Designing a minibinder against a DNA alkylation repair enzyme

A tryptophan, with its broad aromatic ring, marks a largely helical site on this DNA alkylation repair enzyme from an Acidobacteriota bacterium. Every structure here is modelled, and every verdict on binding is a prediction drawn from the modelled interface, not a measurement.

Target: MVAERRLGASVPDMRKIAKELGRDHKLALELWKKGIPEARILAAMIDEPEKLTEKQMEDWVKDINSWDICDQVCANLFEKNAFAWKKILDWSEREEEFVKRTAFALIACLAWHDKEAEDEKFIKLFPVIRRGAADERNFVKKAVNINLTQPKDTSAEKFKNLRSTNACRLF

Starting binder, 63 residues: MSRVRKLMLAFLAFMLGPGFFADDDDDDDDDEEFEDFFNQAEAQDDEDFMERMEEEMEELEEQ

Co-folded model of the target and the binder:
Amino acid sequence: MVAERRLGASVPDMRKIAKELGRDHKLALELWKKGIPEARILAAMIDEPEKLTEKQMEDWVKDINSWDICDQVCANLFEKNAFAWKKILDWSEREEEFVKRTAFALIACLAWHDKEAEDEKFIKLFPVIRRGAADERNFVKKAVNINLTQPKDTSAEKFKNLRSTNACRLF
Amino acid sequence: MSRVRKLMLAFLAFMLGPGFFADDDDDDDDDEEFEDFFNQAEAQDDEDFMERMEEEMEELEEQ
Repeated sequence: MVAERRLGASVPDMRKIAKELGRDHKLALELWKKGIPEARILAAMIDEPEKLTEKQMEDWVKDINSWDICDQVCANLFEKNAFAWKKILDWSEREEEFVKRTAFALIACLAWHDKEAEDEKFIKLFPVIRRGAADERNFVKKAVNINLTQPKDTSAEKFKNLRSTNACRLF
Repeated sequence: MSRVRKLMLAFLAFMLGPGFFADDDDDDDDDEEFEDFFNQAEAQDDEDFMERMEEEMEELEEQ
């Protein structure tokens, strides 16, 4: 029997498990190695941000291959580590799609959650975001073309997907 | 939330996609003003919205 590497657990389910497990850096490393999306999200929830090294951040960001893992890793782990601000600058210029997107997801997490950071830190990131937006406009054109050639949704979902693409540009 | 952070999040929503904010932690109140800002953006042409956001970013950089 060939099984997918997904467990089907929801984010709320994983948060409940993370609370029961507590913070455990070694277990987080073991869970990440499983290569299962849910295990990687859980790993980010239970890792200890102060033990996170730059090498671990680099290794993990290269493994990210979906938006949901990216979002959860940034929100639960990367934003809480002091290297976060440095990695934003490095990763925003990378060619790997998910590494670059993780840089911008990380900025959003900090803007939302880091109540202590002064606005000047974010103002200094505007040039970084502007460069990323210019690159994303080229990628958005490609994504729109792909959606038009490979629809798999109903008409209502097709319109929602088109609005989502436009909402990314509007929103 | 400050105007700088709201502007930054609006611009990043354009880049990251609508799903980024779907799993709310809700520590932040999504007040009426914040929701009105995003609703106005949806009603406007994409290019006009992004141009306005870029202009506001430049103004904040020069203060």

The binder's first helix lies along the target's F104, A108, F122, F126 and I129, near the tryptophan, W112. Changes are always in the binder, and residues numbered above 63 are the target's. Each design is built on the running best and compared with it.

Does R5V+M15I+D28Q+E42T undermine what the running best already does well? Prediction: no, it keeps pace, and the starting binder stays. In the first helix, V5 gives up arginine's backbone hydrogen bonds and its salt bridge to D119 but packs against A111 and F122. I15 keeps methionine's partners, F104, G132 and A133. Positions 28 and 42 lose only glancing contacts.

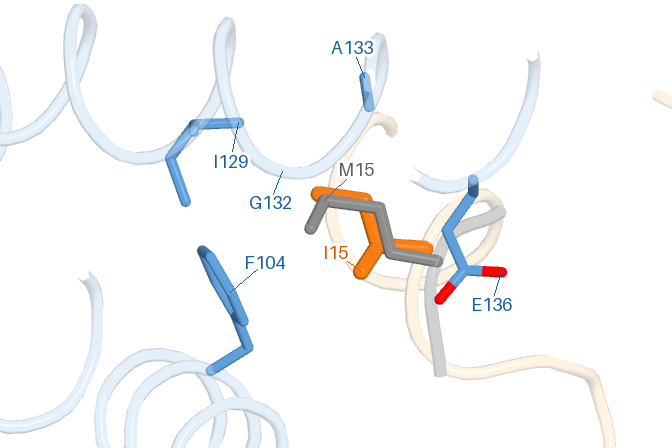
M15I beside the target's F104, G132 and A133, with the old side chain gray, the new one orange and target residues blue. The close-ups each come from a single predicted structure, whose polar contacts are dashed; the description keeps to bonds found in a majority of the models.

In the model, does M8I+F14L+D23V+D46S tighten or loosen the complex? Prediction: it tightens it, and becomes the running best. I8 loses I107 but keeps F122, F126 and I129. In the second helix, V23 trades a salt bridge with the target's R15 for a backbone hydrogen bond to it and packing on D71, Q72 and A75. L14 and S46 lose their contacts. The wider packing at 23 may explain the gain.

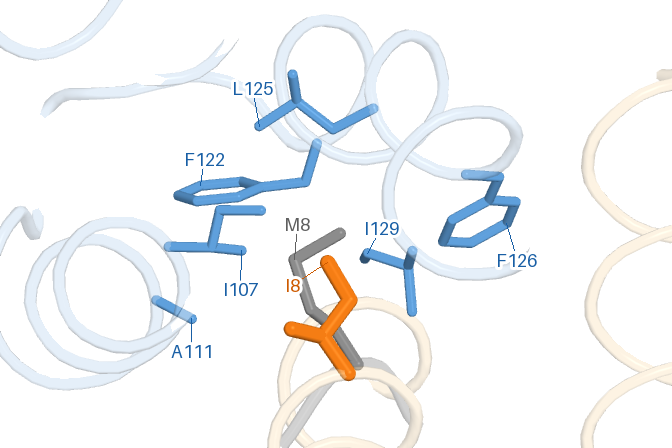
M8I among the target's I107, F122, F126 and I129.

True or false: L12M+P18F+D31E boosts predicted affinity. Prediction: false; it stays about level, and nothing is kept. M12 adds I129 to leucine's contacts, F18 reaches N147 and F171, and E31 meets W112 and L170. However, V23 slips off D71 and Q72, perhaps cancelling these gains.

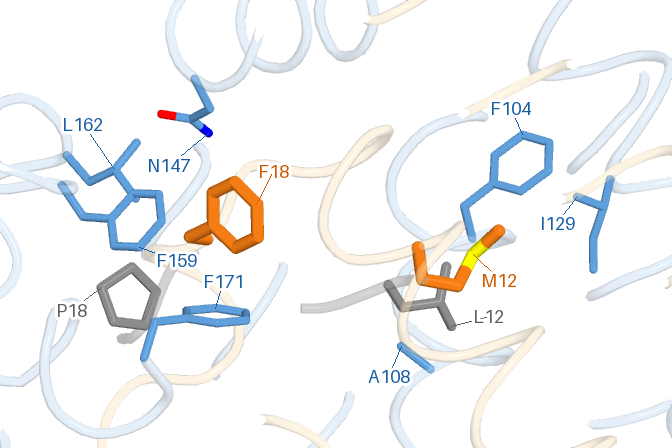
L12M and P18F with the target's F104, I129, N147 and F171.

Is V4M+F21I+A22V+E61I likely to strengthen binding? Prediction: no, it probably weakens it, and is dropped. M4 loses F126, while I61, in the last helix, loses both F126 and glutamate's salt bridge to R130. I8 also leaves F126 as the pose shifts. I21 grazes D71 and V22 gains W112, apparently too little to repay the thinner cover on F126.

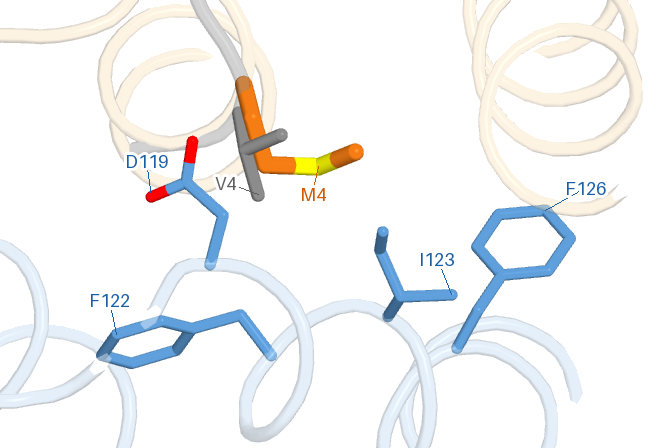
V4M near the target's D119, I123 and F126.

Does L12M+P18F+D24L+F38M undermine the running best? Prediction: no, it builds on it and takes its place. Loop residue 24 swaps a hydrogen bond to H113 for leucine packing on C109 and W112. M12 again reaches I129, while F18 and M38 have no lasting contact. Since L12M and P18F brought no gain in earlier company, nonpolar packing at 24 is a plausible cause.

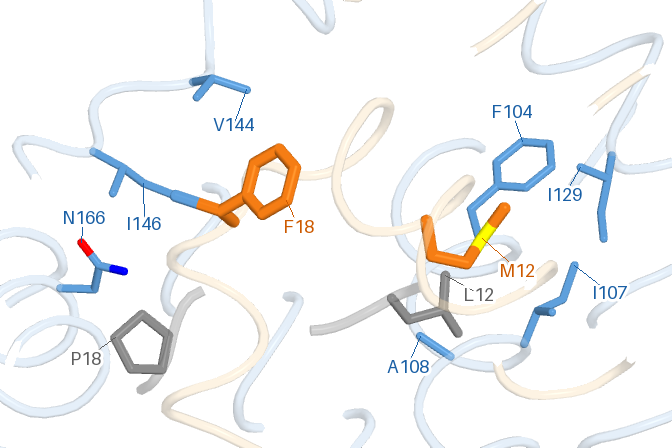
L12M and P18F with the target's F104, I107, A108 and I129.

Does G19E+D31E+N39R+A43G tighten or loosen the modelled complex? Prediction: it tightens it, and is carried forward. None of these positions had a steady contact. Now E31 packs on W112, and loop residue G43 makes a backbone hydrogen bond with I146, perhaps helped by glycine's flexibility. E19 and R39 only brush the target. F21 and D30 also settle against W112, with D30 forming a salt bridge to K115.

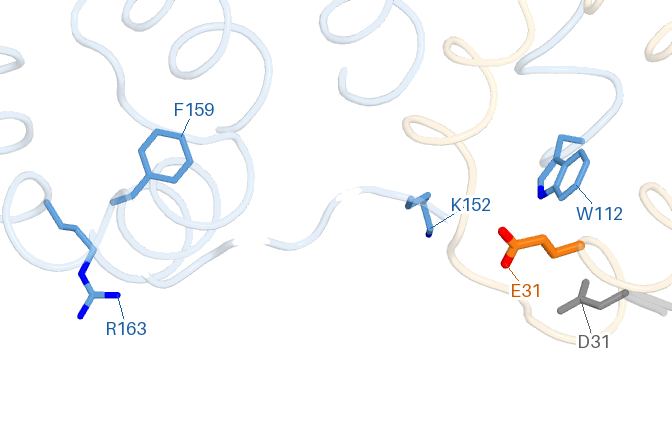
D31E near the target's W112 and F159.

True or false: R5M+L14E+F20Y+L60I raises predicted affinity. Prediction: false; it falls sharply, and the design is discarded. M5 loses arginine's polar contacts, but V5 did too without a net cost, so that alone is an incomplete explanation. E14 moves from I146 to F159, Y20 adds a hydrogen bond to the A105 backbone, and I60 adds I123. The shifted binder also loses its backbone bonds to I146.

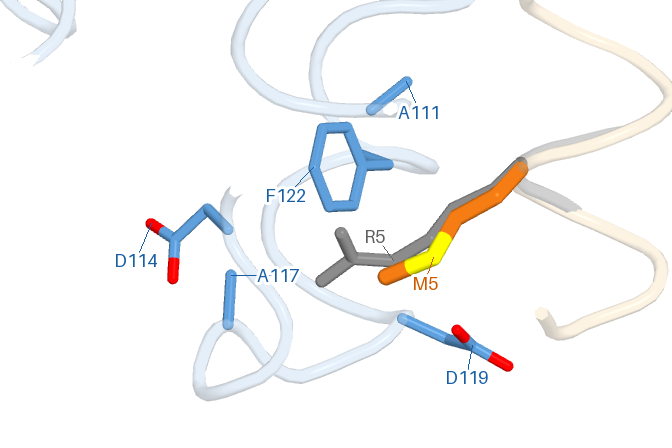
R5M beside the target's A111, D119 and F122, with the old binder laid onto the new pose.

Is D36A+Q44L+D45S likely to strengthen binding? Prediction: yes, likely, and it becomes the running best. Position 36 stays clear of the target, L44 keeps glutamine's backbone bond to I146, and S45 merely skims V144 and N145. The contacts do not explain the gain, though removing charges from a very acidic binder could matter.

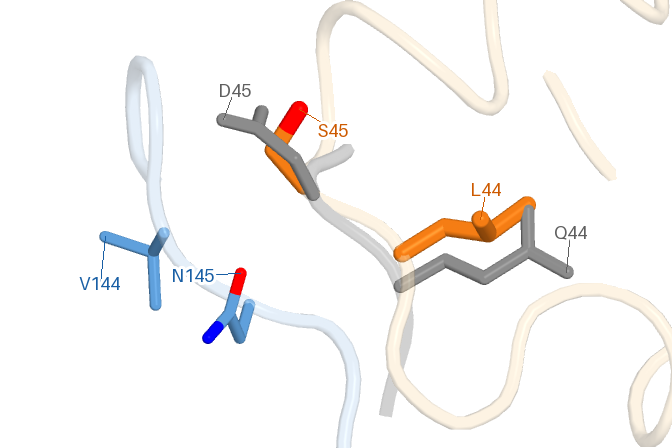
Q44L and D45S near the target's V144 and N145, with the old binder laid onto the new pose.

Does L7V+F11M+D25P+D26L undermine the running best? Prediction: no, it builds on it, and all four changes are kept. In the loop, P25 retains the backbone hydrogen bond to H113 and adds packing there. L26 lies against W112 and F159, where aspartate had no steady contact. V7 remains off the target, and M11 keeps I129 but loses A133. Nonpolar loop residues seem to suit these rings better than carboxylates.

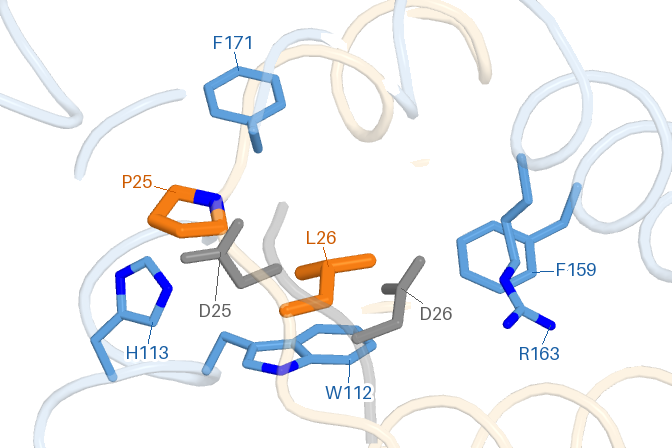
D25P and D26L with the target's W112, H113 and F159.

In the model, does M15H+S45Y+M57W tighten or loosen the complex? Prediction: it loosens it greatly, and is set aside. H15 gains F139 but leaves G132 and A133, a small-residue surface that may suit methionine or isoleucine better than a polar ring. W57 keeps methionine's partners, F126, I129 and R130, and Y45 only grazes V144. Meanwhile, M11 loses I129, and F21 and D30 come off W112.

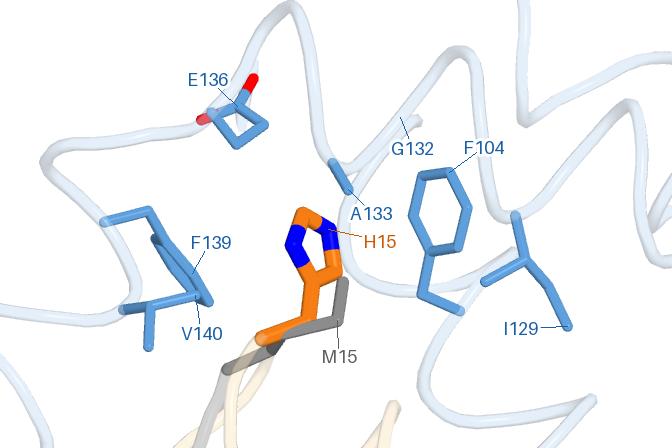
M15H near the target's F104, G132, A133 and F139.

True or false: V4L+L24Y+R39Y+A41K boosts predicted affinity. Prediction: false; it drops steeply, and the running best stands. L4 adds F122, and Y24 adds a hydrogen bond to the C109 backbone. Positions 39 and 41 still make no steady contact. Yet S2 and R5 lose their bonds to D119, and P25 its bond to H113, suggesting that the larger side chains disturb their neighbours.

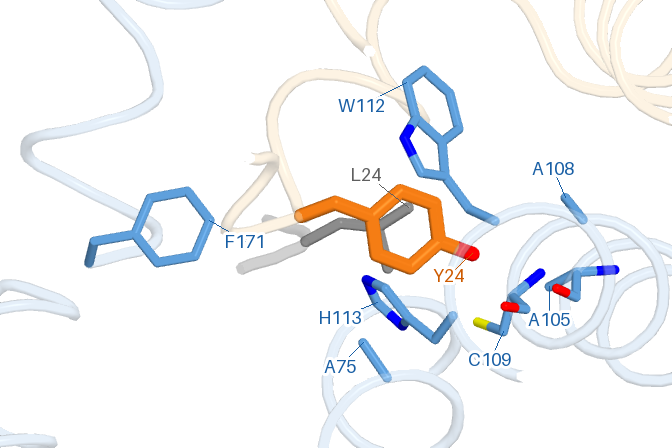
L24Y beside the target's C109, W112 and H113.

Is F18Y+A22M+L24Q likely to strengthen binding? Prediction: no, it probably weakens it, and is not kept. Y18 and M22, previously with little or no contact, now pack on L162. Polar Q24, however, only skims C109 and H113, where leucine packed, and D30 leaves W112. The new contacts apparently cannot replace that fit.

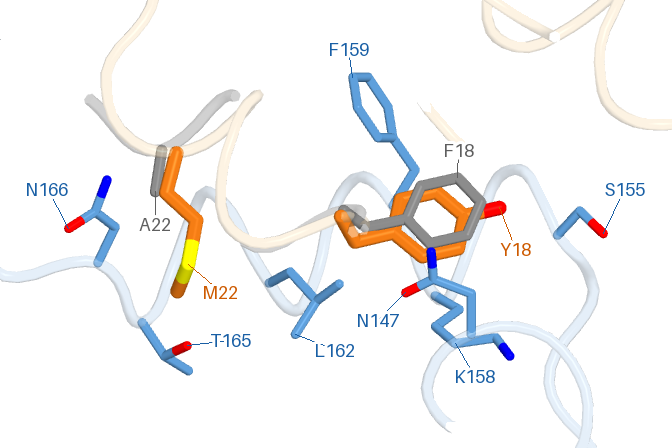
F18Y and A22M near the target's F159, L162 and N166.

Does V4M+P25Y+E35R undermine the running best? Prediction: yes, it does, and is dropped. M4 trades I123 for F122, and S2 and R5 lose their bonds to D119, as they did with L4. Y25 gives up proline's packing and backbone bond at H113, while R35 gains K152. Either weakened patch could be responsible.

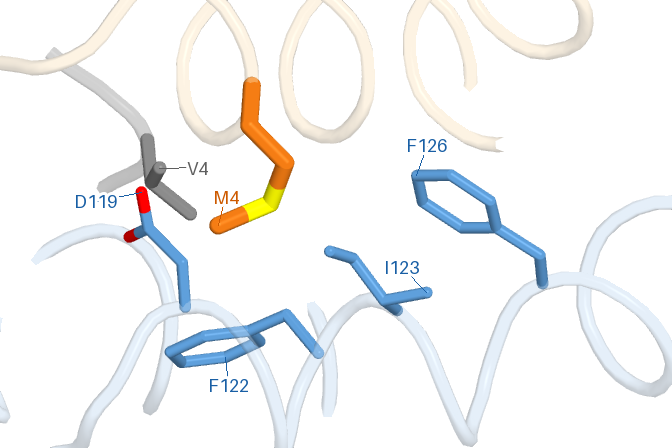
V4M among the target's D119, F122, I123 and F126.

Does R5T+A22F+M38W+S45L tighten or loosen the modelled complex? Prediction: it loosens it greatly, and is discarded. The design replaces the arginine that bonded to D119 and enlarges three residues that had no steady contact. The model finds no reliable placement for this binder, so its contacts cannot identify a cause.

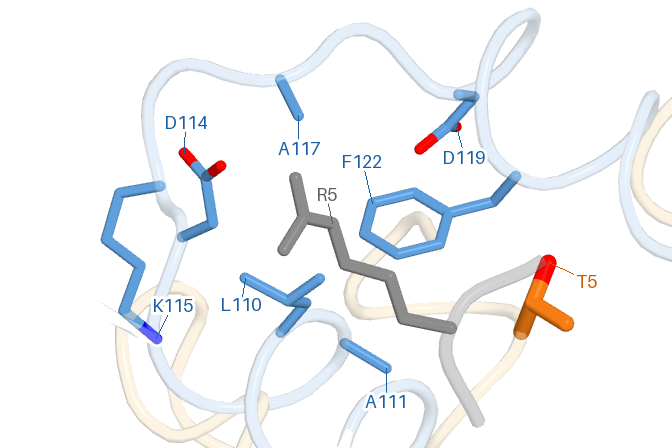
R5T near the target's A111, D119 and F122, with the variant laid onto the earlier design's pose.

True or false: F18N+E19W+D30N+E61F raises predicted affinity. Prediction: false; it goes down, and the running best stays. N18 gains packing on K158 and L162, and W19 on W67. But neutral N30 loses the salt bridge to K115, and F61 loses the one to R130 despite wider packing. Those charge pairs may be worth more, even though E58 now reaches R130.

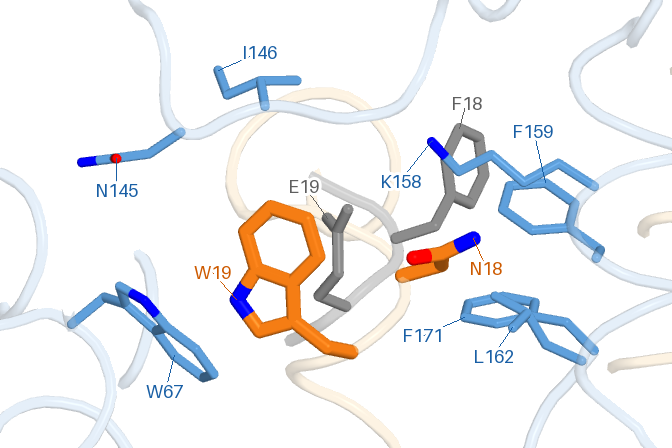
F18N and E19W with the target's W67, K158 and L162.

Is F21L+V23A+M57D likely to strengthen binding? Prediction: no, it probably weakens it greatly, and is not kept. L21 loses phenylalanine's contacts with W112 and F159, and the smaller A23 loses Q72. D57 gains a salt bridge to R130 but abandons packing on F126 and I129. The loop also loosens its hold on H113. Lost nonpolar contact is a likely explanation.

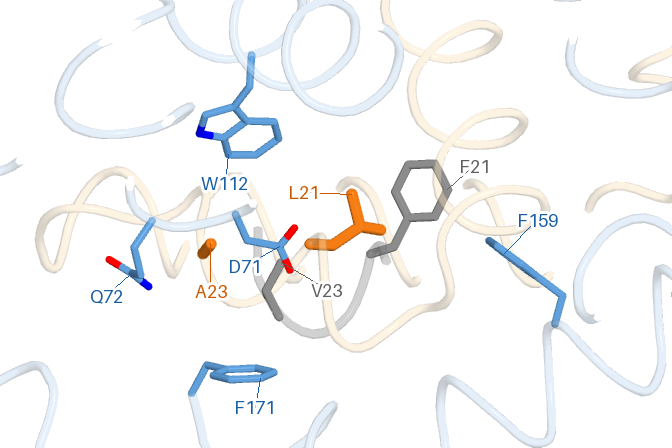
V23A and F21L near the target's D71, Q72, W112 and F159.

The overall best is the design that introduced L7V+F11M+D25P+D26L, together with the changes it inherited. It is predicted to bind far better than the start, with a confidently modelled interface.

Final binder: MSRVRKVILAMMALMLGFEFFAVLPLDDDDEEEFEAFMRQAEGLSSEDFMERMEEEMEELEEQ

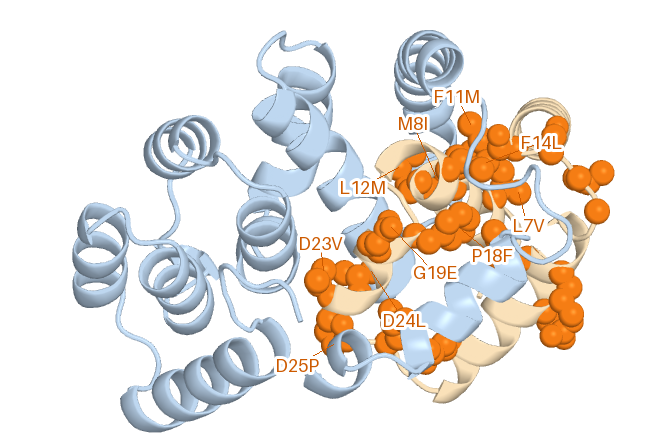
The whole final complex, with the target pale blue, the binder pale orange and side chains that differ from the start as orange spheres.

Because changes came in groups, lessons about single positions are inferences. The predictions favor a nonpolar first helix, with V4, I8, L9, M11, M12, M15 and L16 covering the target surface from F104 to A133, and F20 and V23 beside it near D71. They favor L24 and P25 against H113, and F21, L26 and F34 against W112 and F159. At the other end, M57 and L60 cover F126. Charges suit places with a partner: D30 with K115, E61 with R130, and R5 with D119, although one design with V5 keeps pace.

The predictions disfavor designs with larger residues at 4, tyrosine or glutamine at 24, tyrosine at 25, histidine at 15, smaller residues at 21, tryptophan or aspartate at 57, or no negative charge at 30 or 61. Extra contacts elsewhere are not expected to make up reliably for disturbing these patches.